# Nanobody variants against a bacterial ArsR family regulator

The target is a bacterial DNA-binding transcriptional regulator of the ArsR family. Its site consists mainly of a helix, the strands that follow it and adjoining loops.

Target sequence: MENKSASKALSALGQETRLRVFRLLVQAGRGGKLAGDIAQELALPGATLSFHLKELGTAGLINAEQRGRTICYRADFQAMNALLAYLTENCCAGDDGCAGDMRC

Starting nanobody: QVQLVESGGGLVQAGGSLRLSCAASESILSFDEMGWFRQAPGPEREFVATINLRTGKLYYRNSVKGRFTISRDNAKNTVYLQMNNMKPEDTAVYYCAALRLYYDGSYYDNLYWGQGTQVTVSS

The predicted pose of the binder on its target:
């Protein structure tokens, strides 16, 4: 994952409503949720939810799958795991052999 | 081709009032929900007020509740935002939005936008 993509994902998650929506979809797992169910559970107006789903989709954090006359929204677990891996990659590289030394 | 045209933006002093209009190119009864979002310099676009055109239910951002009123005129295909007791933090580009649901309440990519109108509140 590139720095630009990580920044875009973090910006999308840095908004309270989008974070609530994303966490709800993560908790729903691979089964996902319908927009109407998301709106009801989070007490959101439809236009507000539609705006935030678009922002999350554009950021690559969720997928929409049309099945006949329904659209199922899901967290993109590969994108989520890539973001977490990017944030933690090379953790403590500055501790090169100096474990326990707290000097700045 | 859905078109939304905002009007009524401008400069107002703190404590003043403005009324925004959003004229739709078709009957507003063809939409499920209409309303207003705004974007200040730097911050992302945020919800302001919407009206569910099927039920008449009104929704307001907490910071504008009691100061702003959303209303509609079906005959003119227009939605209004009356903004009273305006504050410098209300300064933004205001966007009209319209939601049309497909099938079983899908919201993705069914939100239409106007071009925006600048509102500036001076101290």
């Amino acid at each position: 994952m590139e720095n630009k993509s990580a920044s875009k994902a973090l910006s999308a998650l840095g908004q309270e409503t989008r974070l609530r929506v994303f966490r709800l979809l993560v908790q729903a797992g691979r089964g996902g949720k319908l927009a109407g169910d998301i709106a009801q559970e989070l007490a959101l107006p439809g236009a507000t939810l539609s705006f935030h789903l678009k922002e999350l989709g554009t950021a690559g954090l969720i997928n929409a799958e049309q099945r006949g006359r329904t659209i199922c929204y899901r967290a993109d677990f590969q994108a989520m795991n890539a973001l977490l891996a990017y944030l933690t990659e090379n953790c403590c590289a500055g501790d090169d052999g100096c474990a326990g030394d707290m000097r700045c | 081709q859905v078109q939304l045209v905002e009007s009524g933006g401008g400069l107002v002093q703190a404590g003043g009032s403005l009324r925004l209009s959003c004229a739709a190119s078709e009957s507003i009864l063809s939409f499920d929900e209409m309303g207003w979002f705004r974007q200040a310099p730097g911050p992302e676009r945020e919800f302001v007020a919407t009206i569910n055109l099927r039920t008449g239910k009104l929704y307001y951002r907490n910071s504008v509740k009691g100061r702003f009123t959303i209303s509609r005129d079906n005959a003119k295909n227009t939605v209004y935002l009356q903004m009273n007791n305006m504050k410098p933090e209300d300064t933004a580009v205001y966007y009209c939005a319209a939601l049309r649901l497909y099938y079983d309440g899908s919201y993705y990519d069914n939100l239409y936008w106007g071009q925006g109108t600048q509102v500036t509140v001076s101290s």

The starting binder meets this site through CDR3, the framework and parts of CDR1 and CDR2. Numbering is sequential along each chain. All structures and binding effects are computed, and none has been tested experimentally. Mutations are always in the binder, and each variant is compared with its parent, the best design so far.

## E33R + Y59M

E33 in CDR1 hydrogen-bonds to the backbone of target G46 and A47, while Y59 in CDR2 rests on target P45. The variant complex is likely far looser than the parent's. No reliable pose emerges. Arginine cannot accept hydrogen bonds as glutamate does, although Y59M may also contribute.

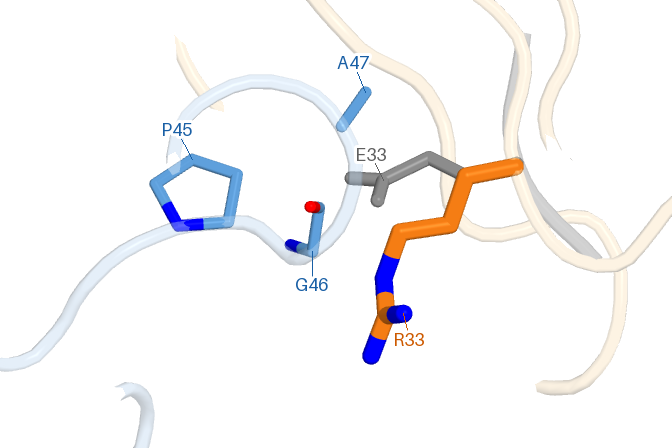
E33R near target P45, G46 and A47, overlaid on the parent's pose, with the old side chain gray, the new orange and the target blue. These views use one predicted model apiece and draw its polar contacts as dashes; the text goes by what most predictions agree on, which may be fewer bonds.

## N110F

N110 in CDR3 hydrogen-bonds to target S50. The mutation seems to hurt predicted binding. F110 finds no stable partner, and binder Y108 leaves target K54. Losing the polar amide probably accounts for the cost.

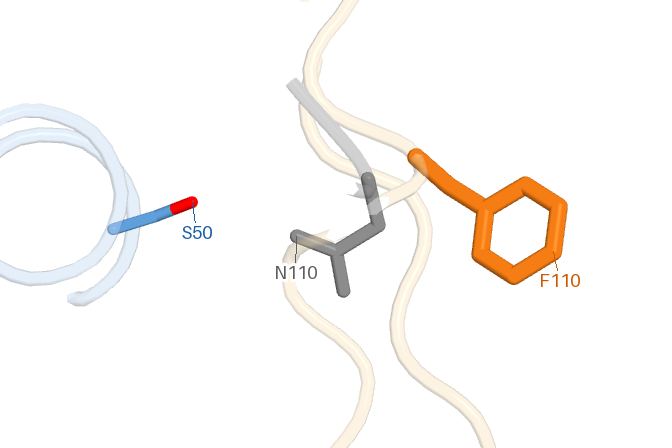
N110F beside target S50.

## Y59M + D104N

Y59 touches target P45, and D104 in CDR3 lies against target R69. With both mutations, affinity is expected to fall sharply. The pose becomes uncertain. Either removing a ring from the proline or a negative charge from beside the arginine could be responsible.

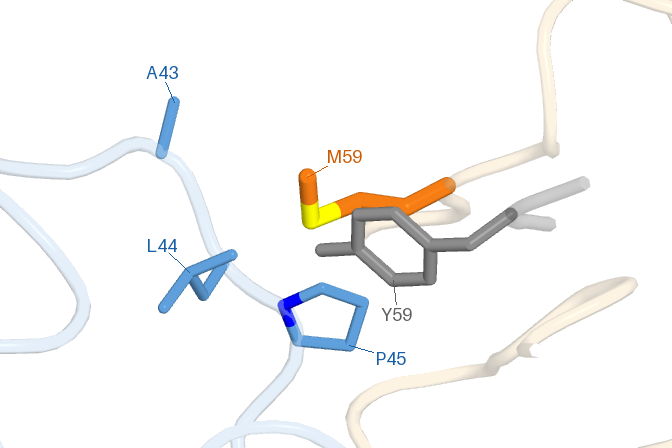
Y59M with target A43, L44 and P45.

## Y108M + L111Y

In CDR3, Y108 contacts target L53, K54, G57, A64 and Y73, while L111 covers target A47, S50 and F51. The modelled complex is much looser. It has no dependable pose, perhaps because two largely hydrophobic contact patches change shape together.

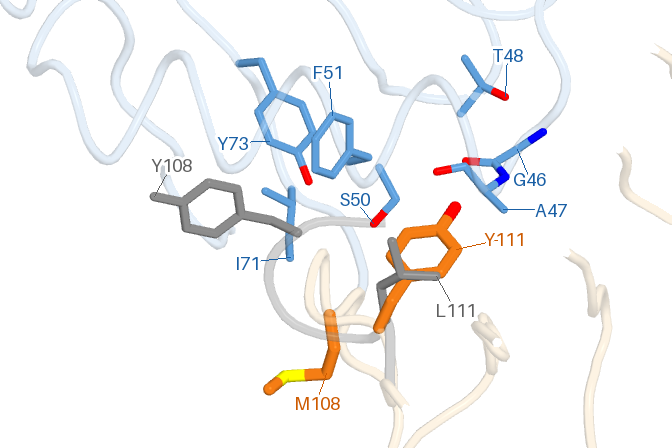
Y108M + L111Y overlaid on the parent's pose, with target G46, A47, T48, S50, F51, I71 and Y73.

## D104L + L111Y

D104 meets target R69, and L111 sits against the target helix. This pair seems to hurt predicted binding badly. Again no pose can be trusted. Tyrosine may be too bulky at 111, but the lost charge at 104 confounds that reading.

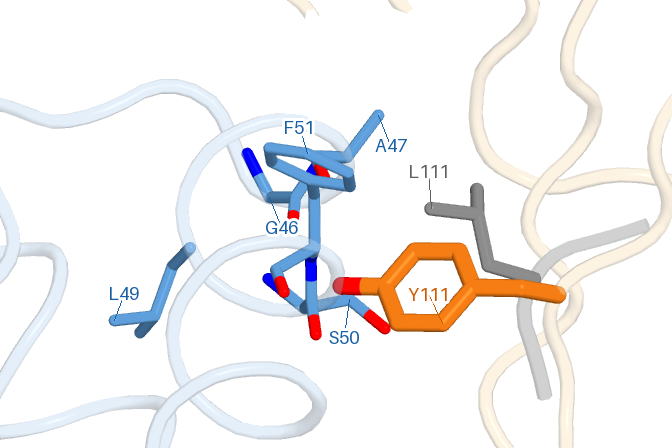
L111Y overlaid on the parent's pose, with target G46, A47, L49, S50 and F51.

## L111P

Here only L111, which touches target A47, S50 and F51, changes. Should the binder carry proline there, its predicted affinity drops steeply. The binder cannot be placed reliably. Proline probably both shortens the hydrophobic contact and distorts the CDR3 backbone.

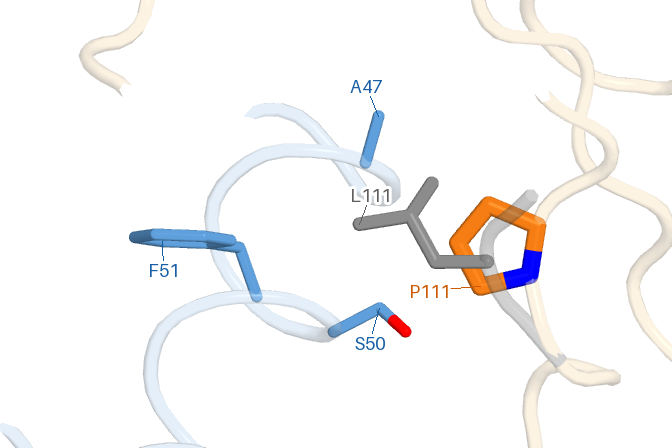
L111P with target A47, S50 and F51.

## Y59W + Y107P

Y59 touches target P45. Y107 in CDR3 contacts target A35, G46 and S50, with a backbone hydrogen bond to S50. The variant complex is likely tighter, and it becomes the parent.

W59 spreads across target A43, L44 and P45. P107 lies against target A64, I71 and Y73, and its backbone hydrogen-bonds to Y73. A broader ring and a stiffer, repositioned loop may both help, but their effects are not separated.

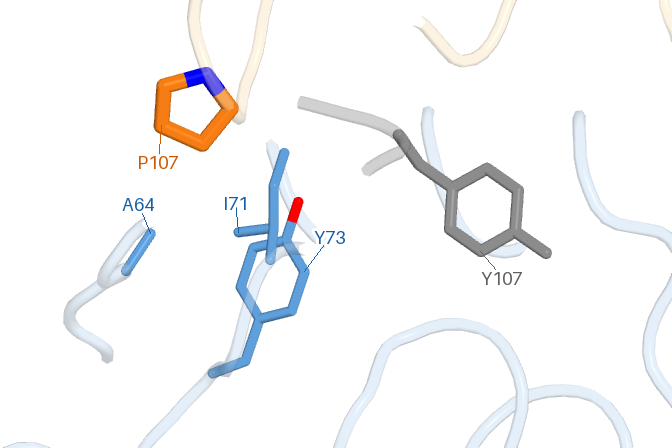
Y107P with target A64, I71 and Y73, the earlier binder overlaid on the new pose.

## Y103E + L111Y

Y103 in CDR3 only grazes target R69, while L111 retains its helix contacts. These mutations seem to damage predicted binding severely. E103 has no lasting partner. Y111 touches target S50, F51 and K54, and the salt bridge from binder D109 to K54 disappears, suggesting that the ring crowds this pair.

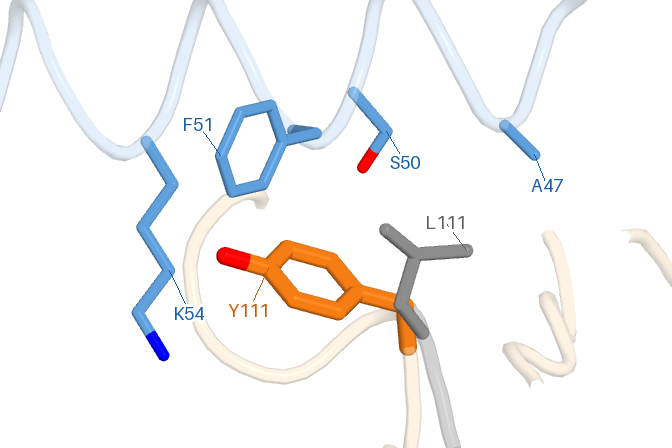
L111Y with target A47, S50, F51 and K54.

## L99P + L111M

L99 in CDR3 rests on target G46 and A47, near the patch covered by L111. With both leucines replaced, affinity is expected to fall far below the parent's. No convincing pose remains. Proline may strain the loop, or flexible methionine may fit the helix less well.

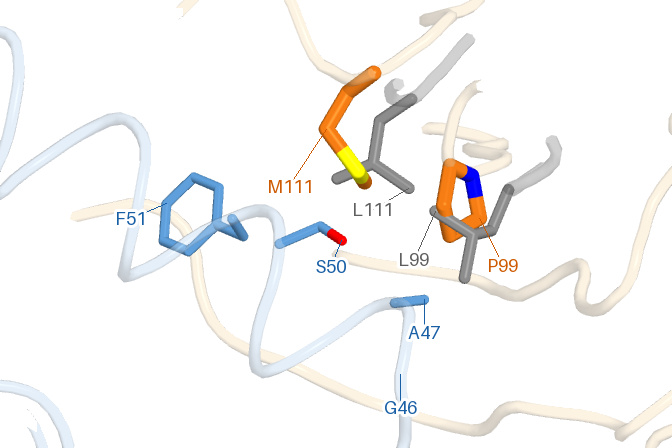
L99P + L111M with target G46, A47, S50 and F51.

## Y102E

Y102 in CDR3 has no stable target contact. The variant complex is likely tighter, so Y102E joins the parent. The E102 backbone hydrogen-bonds to target Q66, and binder D104 gains hydrogen bonds to the backbone of target G68. The benefit probably comes from loop positioning, since no salt bridge to the glutamate appears.

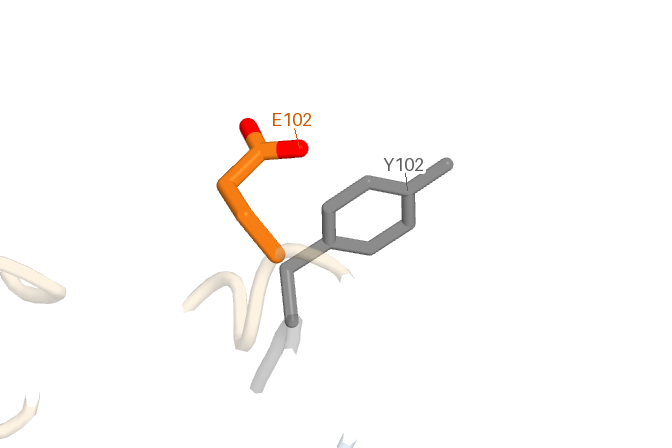
Y102E, with no target residue close enough to be drawn.

## D104Y + Y108F

D104 now bonds to target G68, and Y108 contacts target L53, K54, G57, I62, A64 and Y73. The pair seems to matter little for predicted binding, and the parent stays. Y104 disengages and binder F37 leaves target A47, while F108 adds target N63. Losses and gains may cancel.

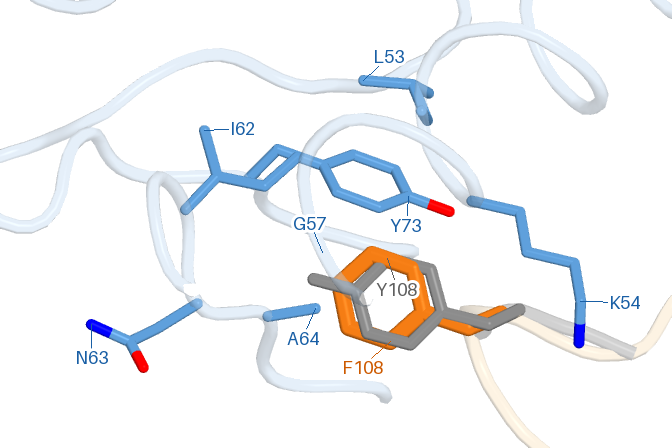
Y108F with target L53, K54, G57, I62, N63, A64 and Y73.

## Y103D + D104Y

Y103 lies against target G68 and R69, and D104 bonds to G68. Should the binder carry both mutations, its computed affinity falls. D103 makes no stable contact, and Y104 only brushes target Q66. Binder E102 loses its bond to Q66 and binder P107 its packing against target Y73, suggesting a wider loosening of the loop.

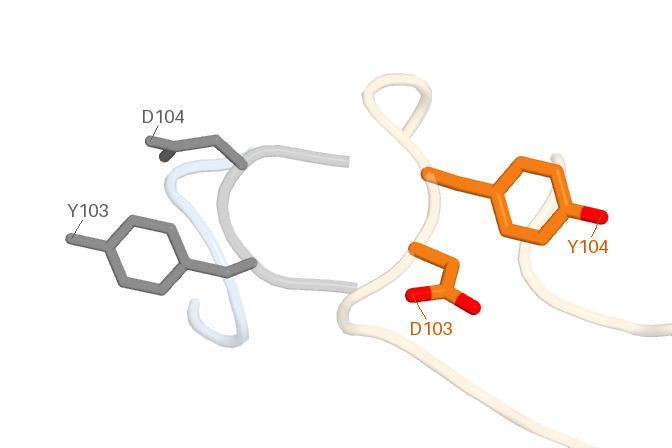
Y103D + D104Y, with the parent overlaid on the new pose and no target residue near enough to draw.

## T55S

T55 in CDR2 does not engage the target steadily. The complex is likely about as tight as the parent's, and the mutation is not kept. S55 is equally unengaged, which fits a neutral change, although binder F37 loses target A47.

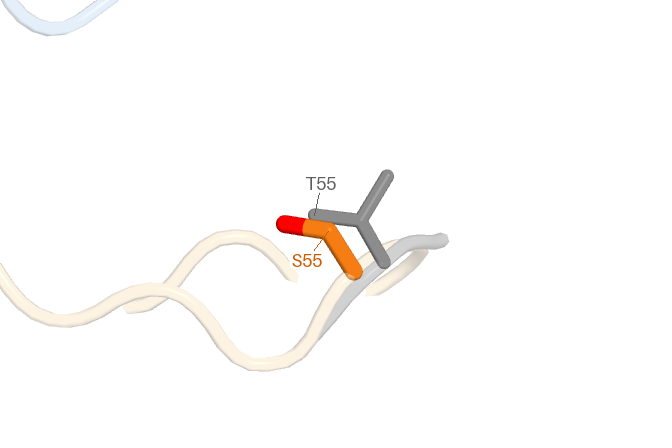
T55S, with no target residue within drawing range.

## N110R

N110 supplies a hydrogen bond to target S50. Arginine here seems to hurt predicted binding. R110 reaches target I71 instead, binder E102 and Y103 lose their contacts, and binder E44 nears the like-charged target E55. Binder Y108 gains a bond to the backbone of target A64, evidently without compensating. As with phenylalanine, a larger residue appears unable to replace the S50 bond.

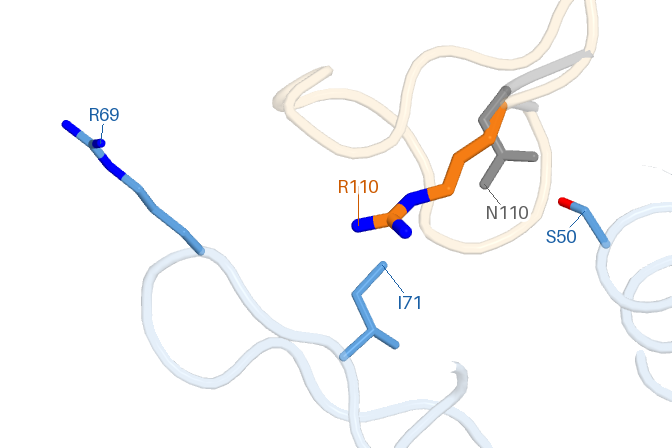
N110R with target S50, R69 and I71.

## D104S + Y108I

D104 bonds to target G68, and Y108 spans the target's helix and strands. With these mutations, affinity is expected to fall. S104 barely reaches target Q66, and I108 misses target L53 and K54. Binder E102 and Y103 disengage, although binder P107 gains Q66. Both shorter side chains may contribute.

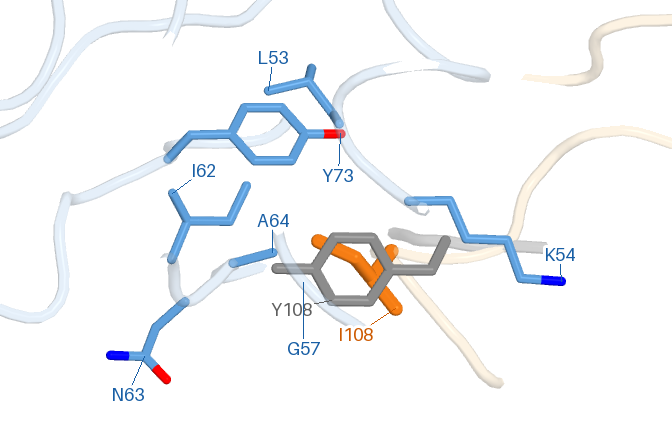
Y108I with target L53, K54, G57, I62, N63, A64 and Y73.

## T50V + Y108F

Binder T50 in CDR2 skims target P45 and A47, while Y108 lies between helix and strands. The variant complex is likely tighter, and both mutations are carried forward.

V50 settles against target P45, and F108 trades target K54 for N63. Binder F47 gains target T48, while binder F37 and W59 lose target A47 and A43, respectively. Removing hydroxyls plausibly suits these largely nonpolar patches, but neither mutation is tested alone.

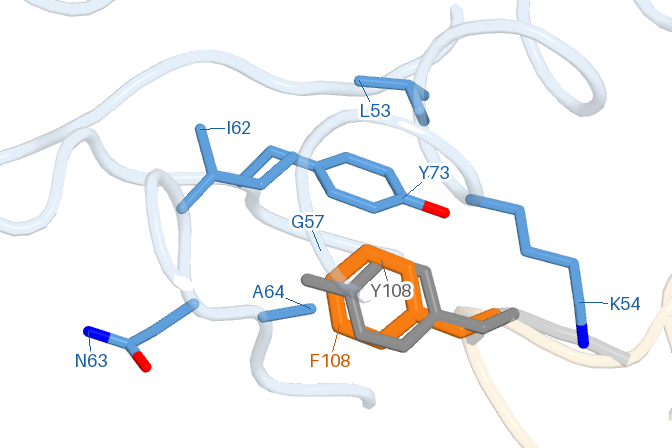
Y108F among target L53, K54, G57, I62, N63, A64 and Y73.

## Y103S

Y103 contacts target G68 and R69. Serine seems to make little difference to predicted binding, so the parent is retained. S103 keeps only G68, binder D104 loses its bonds to that glycine, and binder R54 approaches the like-charged R69. These changes do not explain the neutral result.

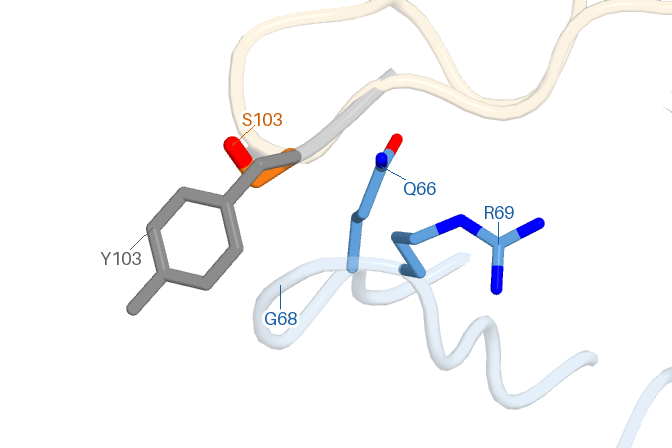
Y103S with target Q66, G68 and R69.

## Final design and target preferences

The best design carries T50V + Y59W + Y102E + Y107P + Y108F. It has a confidently modelled interface and is predicted to bind far better than the starting nanobody.

Final sequence: QVQLVESGGGLVQAGGSLRLSCAASESILSFDEMGWFRQAPGPEREFVAVINLRTGKLWYRNSVKGRFTISRDNAKNTVYLQMNNMKPEDTAVYYCAALRLEYDGSPFDNLYWGQGTQVTVSS

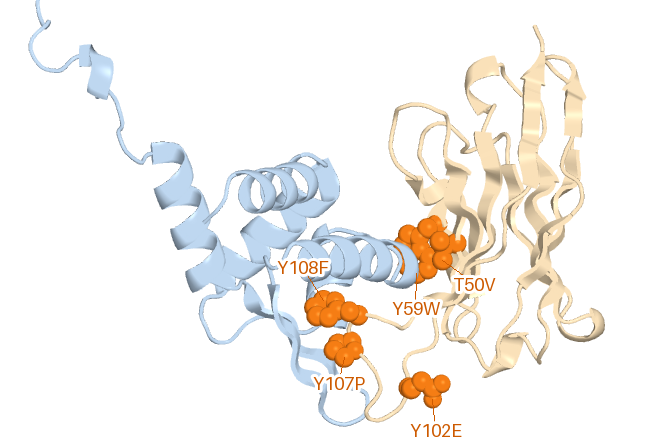
The final complex, with the target pale blue, the binder pale orange and side chains that differ from the start as orange spheres.

The predictions favor hydrophobic coverage of two regions. Around target P45 and the adjoining helix, the binder uses F47, V50, W59, L99 and L111, with F37 and W113 against target F51. Between the helix and strands, the predictions favor an aromatic residue at 108 next to P107, which contacts target Y73.

Polar contacts complete the interface: binder E33 with the target G46 and A47 backbone, N110 with target S50, and salt bridges from binder D109 and E44 to target K54 and R18. Glutamate at 102 is favored, apparently for positioning CDR3 along target Q66 and G68, although the bonds from binder D104 seem dispensable in some variants.

The predictions argue against large residues at 110 and against replacing L111, where only proline is tested alone. E33R, Y59M, L99P, acidic residues at 103 and nonaromatic residues at 108 also warrant caution, though each appears only in paired mutations.